# Side-chain swaps in an antibody Fv against an ArnR1-like protein

The target is an ArnR1-like winged helix-turn-helix domain-containing protein from a marine sediment metagenome.

Target sequence: MLTETERAVLEEIGTKSPQTLAQLKRNLDPNPMVGTETILGGLKRLRSVLEELVAKGLLSSQQDSGAPTKYSITAKGMRELNS

Starting Fv, with VH and VL each numbered sequentially: VH: EVQLQQSGPELVKPGASVKMSCKASGYIRTKYALHWNKQSHGKSLEWIGYIDLYSGQTGYNHKFKGKATLTVDKSSSTAYMDVRTLTSEDSAVYYCGRLTTSSNDYWGQGTTLTVSS VL: DVLMTQTPLSLPVSLGDQASISCRSSQTLLDSDGDTDLEWYLQKPGQSPKLLIYKVSNRASGVPDRFSGSGSGTDFTLKISRVEAEDLGVYYCFQDFRDTLTFGGGTKLEIK

This is the structural model for those sequences.
């Protein structure tokens, strides 16, 4: 069963794939002047959530040499969002 | 209650394209992916891909890339599948379904495609 | 791609018999958190497929307890303790390990 935070991250990537960590943080916090740390708490926590979702097979990740890691939703992830 | 209504049967010639539809009623979620499946006569199901009715996000079985294209009309909650360059191998019943990792799934009634010269 | 192999292809039974259907995957379906999204679908004659079992052993809503699923890794089994006429149709196993969604070849349950 996904945590509320894990589901929110999965939903965002399900809307738009692929995303880097920086893109995802920006999309989950669309107005930096408002300050929405309550969703995730920061980049370290967001990375941990992404790694867990990859481990569960709900996301896939790809990292080219010298580039940021990109995360994409899997077909399993989309079926999870239907649940 | 969710219902998926698919378009009627199609009889087409080889080389043509066909566009079939799947309309979702009772749509109440911001995530609602429809999965398309092919079932040739007397054979198993083959997953084609998904499309999310809200975002238009798609994912395809690599076997069907270039063959099938999924689109959505978000205002009518209707997904479309375009199958191009038809051959007799494309003759099948095509299903749309809301597949889940939990206890509730919903399937359309199927669209029968017959490709005949 | 993960290949799903079902046996038998056809399973003739008498009403009241126990039925057993096997599904084998070409790769382990156990993910890193110990979960396995192996499912069974039933397609009754003239109908669309319908989910029967999810996550190896959980019955979908409205599925009678005479249906049970088991297995792990690459080997999975669906059992029907006492076959009834309404159980006739084609049974498919299904997996969604990562990016691939694959159905087995099907097992037709039919009366002798």
């Amino acid at each position: 069963m996904l945590t509320e935070t894990e589901r929110a991250v999965l939903e965002e990537i399900g809307t738009k794939s692929p995303q880097t960590l920086a893109q995802l943080k920006r999309n989950l916090d669309p107005n930096p002047m408002v300050g929405t740390e309550t969703i995730l708490g920061g980049l370290k926590r967001l990375r941990s959530v992404l790694e867990e979702l990859v481990a569960k097979g709900l996301l896939s990740s790809q990292q080219d040499s010298g580039a940021p890691t990109k995360y994409s939703i899997t077909a399993k992830g989309m079926r999870e969002l239907n649940s | 209650e969710v219902q998926l209504q698919q378009s009627g049967p199609e009889l087409v010639k080889p080389g043509a394209s066909v566009k079939m539809s799947c309309k979702a009623s009772g749509y109440i979620r911001t995530k609602y992916a429809l999965h398309w499946n092919k079932q040739s006569h007397g054979k198993s199901l083959e997953w084609i891909g998904y499309i999310d009715l809200y975002s238009g996000q798609t994912g395809y079985n690599h076997k069907f890339k270039g063959k099938a294209t999924l689109t959505v009309d978000k205002s009518s909650s209707t997904a479309y599948m375009d199958v191009r360059t038809l051959t007799s191998e494309d003759s099948a019943v095509y299903y749309c379904g809301r597949l889940t990792t939990s206890s509730n799934d919903y399937w359309g009634q199927g669209t029968t495609l017959t490709v005949s010269s | 791609d993960v290949l799903m192999t079902q046996t038998p292809l056809s399973l003739p039974v008498s009403l009241g018999d126990q039925a057993s259907i096997s599904c084998r995957s070409s790769q382990t379906l156990l993910d890193s958190d110990g979960d396995t999204d192996l499912e069974w679908y039933l397609q009754k004659p003239g109908q669309s497929p319908k989910l029967l079992i999810y996550k190896v052993s959980n019955r979908a809503s409205g599925v009678p307890d005479r249906f049970s699923g088991s297995g792990s890794g690459t080997d999975f089994t669906l059992k029907i303790s006492r076959v009834e006429a309404e159980d006739l149709g084609v049974y498919y196993c299904f997996q969604d390990f990562r990016d691939t969604l694959t159905f087995g070849g099907g097992t037709k349950l039919e009366i002798k």

All structures and binding effects described here are computed predictions, not measurements.

## VH Ser102→Pro

VH Ser102, in CDR-H3, only grazes target Ser83. What happens to binding with proline here?

Predicted binding deteriorates sharply, and the starting Fv remains the working design. No reliable complex emerges. Proline restricts the backbone and removes its NH, which may distort the neighboring CDR-H3 contacts.

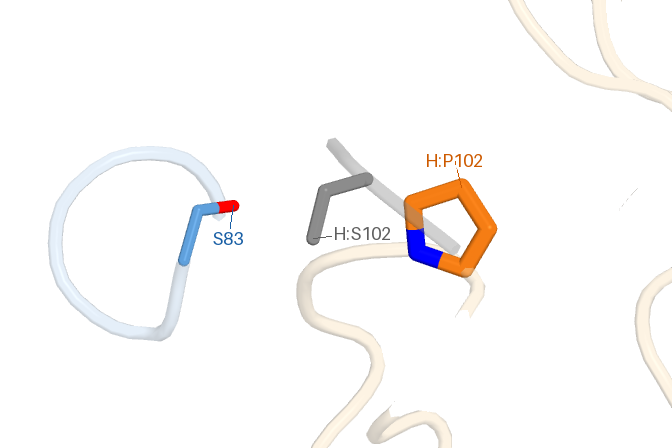
VH Ser102→Pro overlaid on the earlier pose, with the old side chain gray, the new one orange and target Ser83 blue. In every panel, a dashed line is a polar contact in that particular model; only those that persist from model to model count as bonds in the text.

## VH Tyr50→Arg

VH Tyr50, in CDR-H2, rests against target Ala75 and Met78. Is arginine a good idea or a bad one?

A bad one by prediction: the candidate fares far worse and is dropped. It has no convincing bound arrangement, plausibly because a flexible, charged group replaces a ring covering a nonpolar patch.

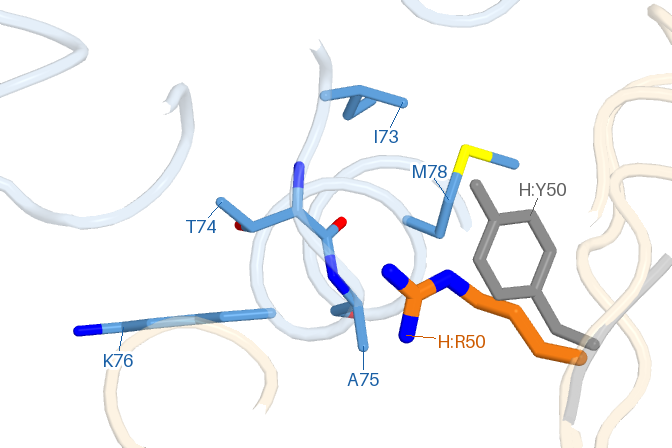
VH Tyr50→Arg overlaid on the earlier pose, near target Thr74, Ala75, Lys76 and Met78.

## VH Tyr32→His

VH Tyr32, in CDR-H1, brushes target Asn82. Should we expect histidine to improve the binder?

No, expect no meaningful change, so tyrosine stays. Histidine meets Asn82 just as lightly. VH Gln57 gains a hydrogen bond to the target Gly14 backbone while VH Lys31 loses target Thr15 and Leu81, perhaps an even trade.

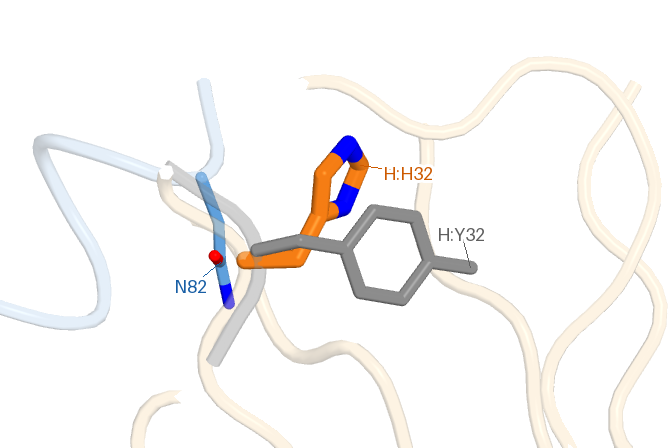
VH Tyr32→His beside target Asn82.

## VH Tyr54→Ser + VL Asp37→Asn

VH Tyr54, in CDR-H2, has no persistent target contact, while VL Asp37, in CDR-L1, forms a salt bridge with target Lys76. How do these swaps alter the interaction?

The predicted interaction is enhanced, and this candidate becomes the working design. Ser54 also lacks a steady partner, Asn37 hydrogen-bonds to Lys76, and VH Gln57 bonds to the target Gly14 backbone. A neutral amide may suffice because VL Asp31 already pairs with that lysine, but neither swap can be credited alone.

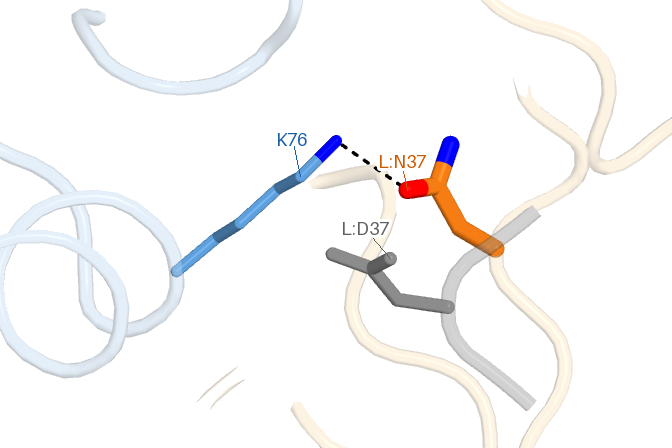
VL Asp37→Asn beside target Lys76.

## VL Asp96→Ala

VL Asp96, in CDR-L3, lies against target Lys76 and forms a salt bridge with target Arg79. What happens when it becomes alanine?

Binding probably improves, and the swap is kept. Alanine hardly reaches either residue, but VL Ser32 gains a hydrogen bond to the target Lys56 backbone, VL Asn37 settles against Lys76, and VL Phe97 meets target Gly57. With VL Glu39 already paired to Arg79, burying a second carboxylate may cost more than it returns.

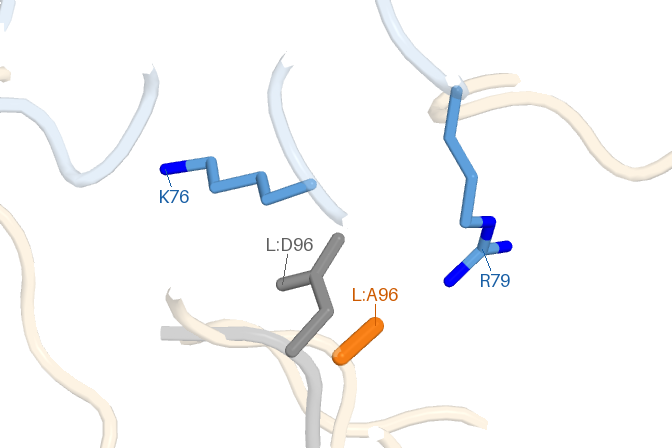
VL Asp96→Ala beside target Lys76 and Arg79.

## VL Thr100→Pro

VL Thr100, in CDR-L3, makes no lasting target contact. Is proline a good or bad idea?

A good one: predicted affinity rises, and proline joins the working design. It makes no lasting contact either, but VL Asp99 gains a hydrogen bond to the target Ala75 backbone as VL Arg98 loses its backbone bonds to target Ala75 and Lys76. Proline may favor a better-fitting loop shape.

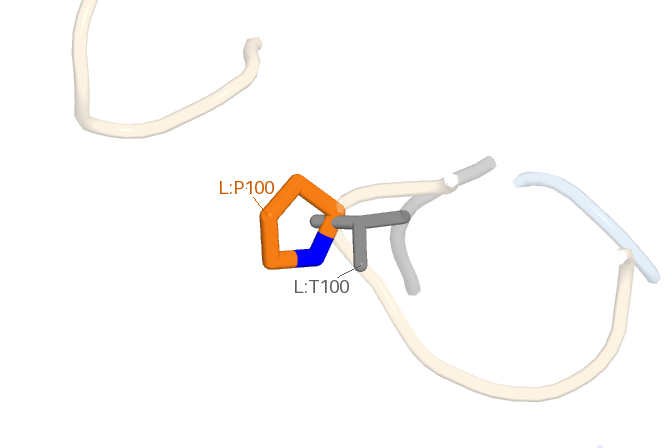
VL Thr100→Pro, with no target residue close enough to draw.

## VH Lys31→Asn + VL Phe97→Leu

VH Lys31, in CDR-H1, hydrogen-bonds to target Thr15 and touches target Leu81. VL Phe97, in CDR-L3, covers target Gly57. Should these swaps improve binding?

No, expect about the same, and neither is kept. Asn31 retains only the Leu81 contact, while Leu97 skims target Lys56, Gly57 and Lys76. The lost interactions may contribute little.

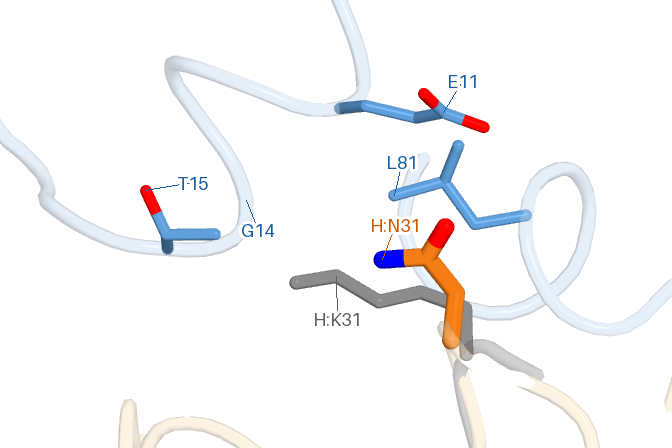
VH Lys31→Asn near target Glu11, Gly14, Thr15 and Leu81.

## VH Thr100→Ala + VL Phe97→Trp

VH Thr100, in CDR-H3, bonds through its backbone to target Arg79 and nestles against target Asn82 and Ser83. VL Phe97 touches target Gly57. How does this pair alter the interaction?

The modelled interaction is diminished, so the working design stands. Trp97 spreads over target Lys56, Gly57 and Lys76, but Ala100 scarcely reaches Arg79. VH Leu99 and Thr101 lose hydrogen bonds to target Asn82 and Glu80, respectively. A loosened CDR-H3 is a plausible cause, though tryptophan may contribute.

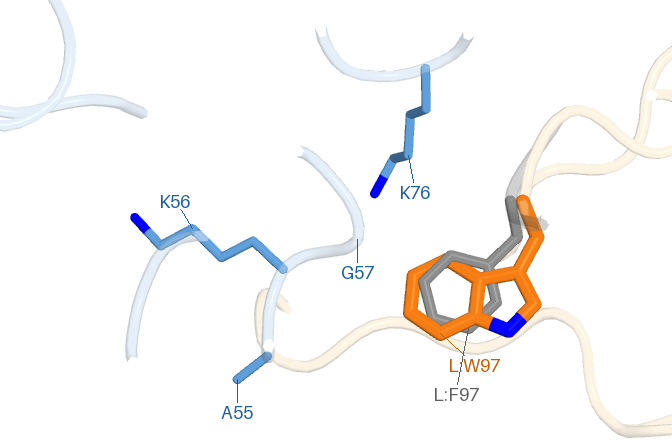
VL Phe97→Trp near target Ala55, Lys56, Gly57 and Lys76.

## VL Phe97→Leu

VL Phe97 still rests on target Gly57. What happens with leucine as the only swap?

Binding probably stays level, and phenylalanine remains. Leucine makes only glancing contact with target Lys56, Gly57 and Lys76, suggesting that the ring is dispensable.

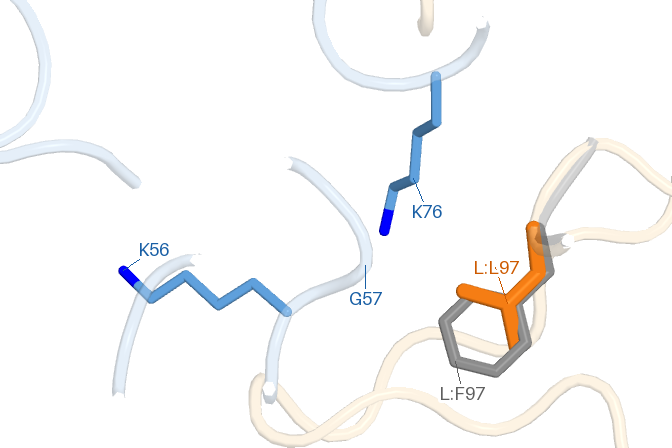
VL Phe97→Leu near target Lys56, Gly57 and Lys76.

## VH Asp52→Gln + VL Ala96→Ser

VH Asp52, in CDR-H2, leans on target Met78, and VL Ala96 grazes target Lys76 and Arg79. Is this pair a good idea or a bad one?

Neither, really: predicted binding holds steady, and the candidate is set aside. Both new residues keep the old contacts, so the Met78 contact apparently needs no charge.

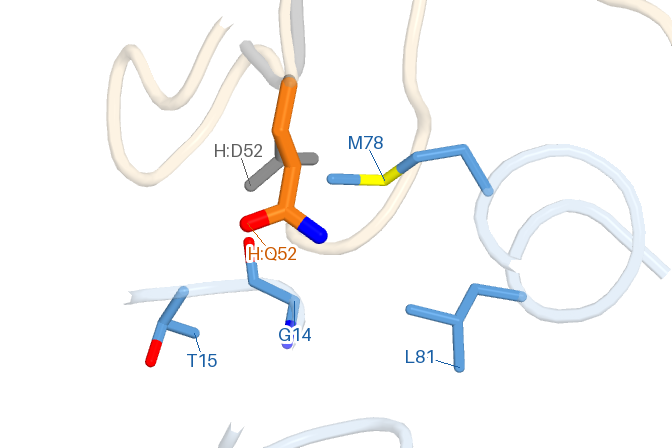
VH Asp52→Gln near target Gly14, Thr15, Met78 and Leu81.

## VH Arg98→His + VL Asn37→Gln

VH Arg98, in CDR-H3, hydrogen-bonds to the target Asn82 backbone, and VL Asn37 to target Lys76. Should we expect a gain from these swaps?

No, expect a decline, and both are discarded. Each new residue touches the old partner but loses the hydrogen bond. Histidine may be too short and glutamine too long, though their effects cannot be separated.

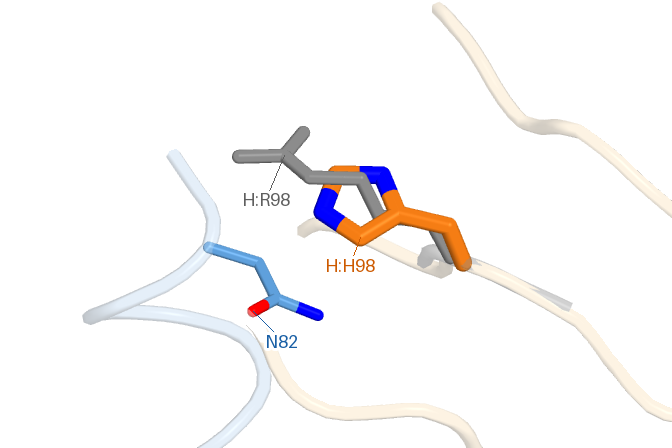
VH Arg98→His beside target Asn82.

## VL Asp99→Trp

VL Asp99, in CDR-L3, fits against target Thr74 and Ala75, hydrogen-bonding to the latter's backbone. How does tryptophan alter the interaction?

The predicted interaction is greatly diminished, so aspartate stays. The candidate cannot be placed on the target with confidence. The bulky ring probably crowds this spot and cannot reproduce the hydrogen bond.

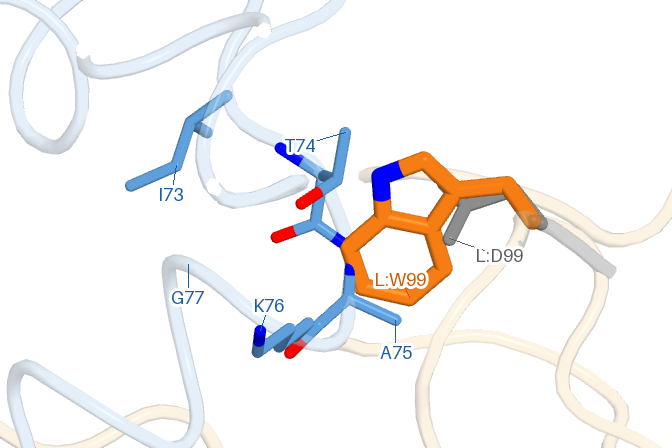
VL Asp99→Trp overlaid on the earlier pose, near target Ile73 through Gly77.

## VL Phe94→Tyr

VL Phe94, in CDR-L3, now just brushes target Arg79. What happens to binding with tyrosine?

It probably stays level, and the swap is not adopted. The contact remains faint, and the added hydroxyl appears to find no target partner.

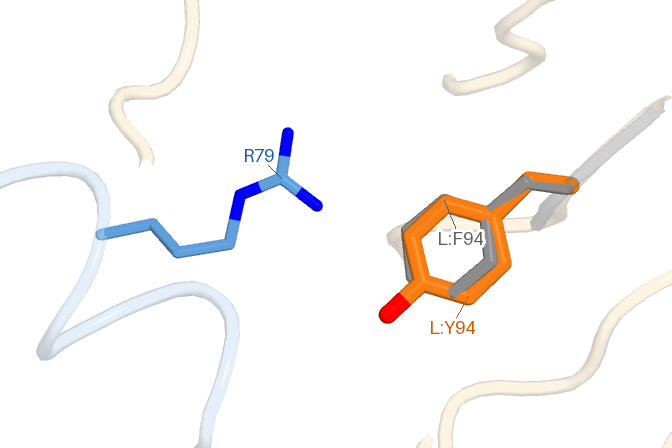
VL Phe94→Tyr beside target Arg79.

## VH Leu99→Phe + VL Ala96→Ser

VH Leu99, in CDR-H3, lies along target Arg79 and bonds through its backbone to target Asn82. VL Ala96 skims target Lys76 and Arg79. Good idea or bad?

Neither: computed binding holds steady, and the working design is unchanged. Both positions keep their contacts, presumably because phenylalanine offers a similar nonpolar surface and serine is still small.

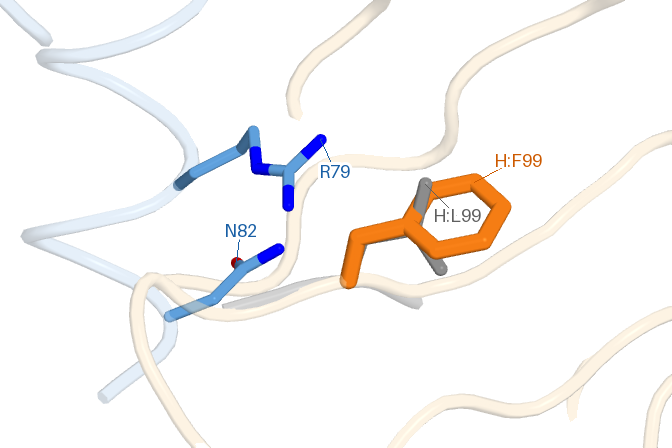
VH Leu99→Phe beside target Arg79 and Asn82.

## VL Phe97→Tyr

The VL Phe97 ring sits on target Gly57. Should tyrosine improve the binder?

No, expect little difference, so it is passed over. Tyrosine lightly touches target Ala55, Lys56, Gly57 and Lys76. As with leucine, a looser fit seems to cost little.

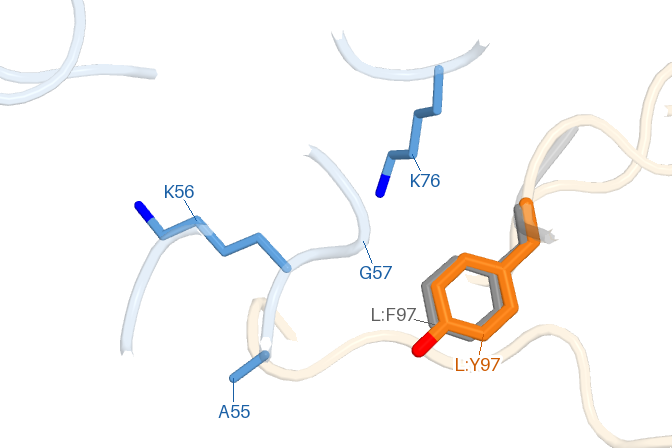
VL Phe97→Tyr near target Ala55, Lys56, Gly57 and Lys76.

## VL Arg98→Val

VL Arg98, in CDR-L3, has marginal contact with target Val54 and Gly57. How does valine alter the interaction?

It leaves the predicted interaction essentially unaltered, and arginine stays. Valine has no consistent target contact, suggesting that the long, charged side chain adds little.

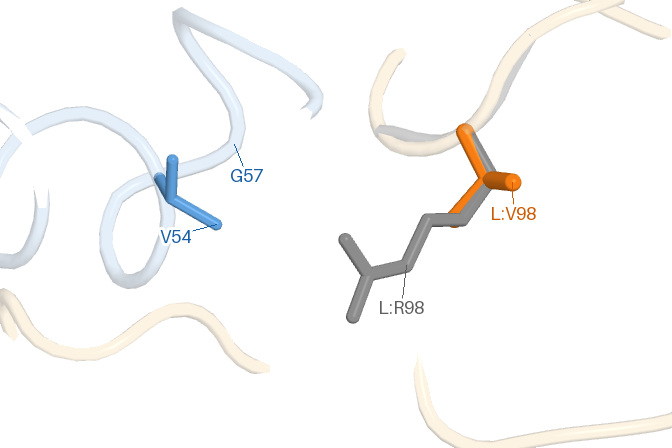
VL Arg98→Val near target Val54 and Gly57.

## The resulting design

The best design carries VH Tyr54→Ser + VL Asp37→Asn + VL Asp96→Ala + VL Thr100→Pro and is predicted to bind far better than the starting Fv.

Final sequences: VH: EVQLQQSGPELVKPGASVKMSCKASGYIRTKYALHWNKQSHGKSLEWIGYIDLSSGQTGYNHKFKGKATLTVDKSSSTAYMDVRTLTSEDSAVYYCGRLTTSSNDYWGQGTTLTVSS VL: DVLMTQTPLSLPVSLGDQASISCRSSQTLLDSDGDTNLEWYLQKPGQSPKLLIYKVSNRASGVPDRFSGSGSGTDFTLKISRVEAEDLGVYYCFQAFRDPLTFGGGTKLEIK

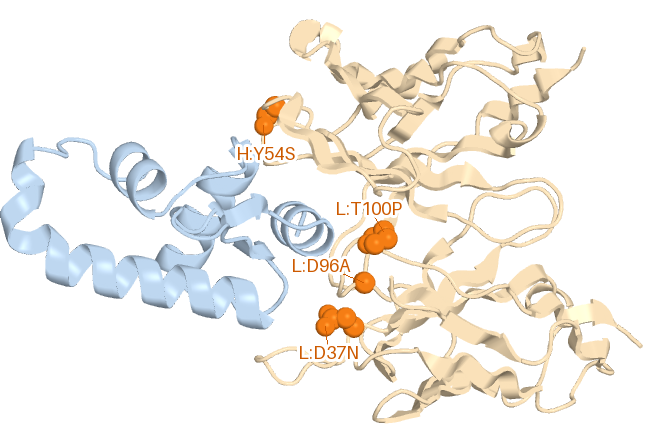
The final complex, with the target pale blue, the binder pale orange and the changed side chains as orange spheres.

## What this target wants

The predictions favor a binder centered on target Thr74 through Ser83. Aromatic VH Trp47 and Tyr50 cover the nonpolar patch at target Ala75 and Met78, with compact, polar VL Asp99 alongside. VH Arg98 through Thr101 supply hydrogen bonds to target Arg79, Glu80, Asn82 and Ser83, which argues for keeping that loop's arginine and both threonines.

Around target Lys76 and Arg79, one acidic partner each, VL Asp31 and Glu39, appears sufficient. The favored surroundings are a short amide at VL 37, a small neutral residue at VL 96 and proline at VL 100. VL 94, 97 and 98 tolerate some variation without predicted gain.

The predictions most strongly disfavor proline at VH 102, arginine at VH 50 and tryptophan at VL 99. They also caution against swaps that together strip several hydrogen bonds from the central contact.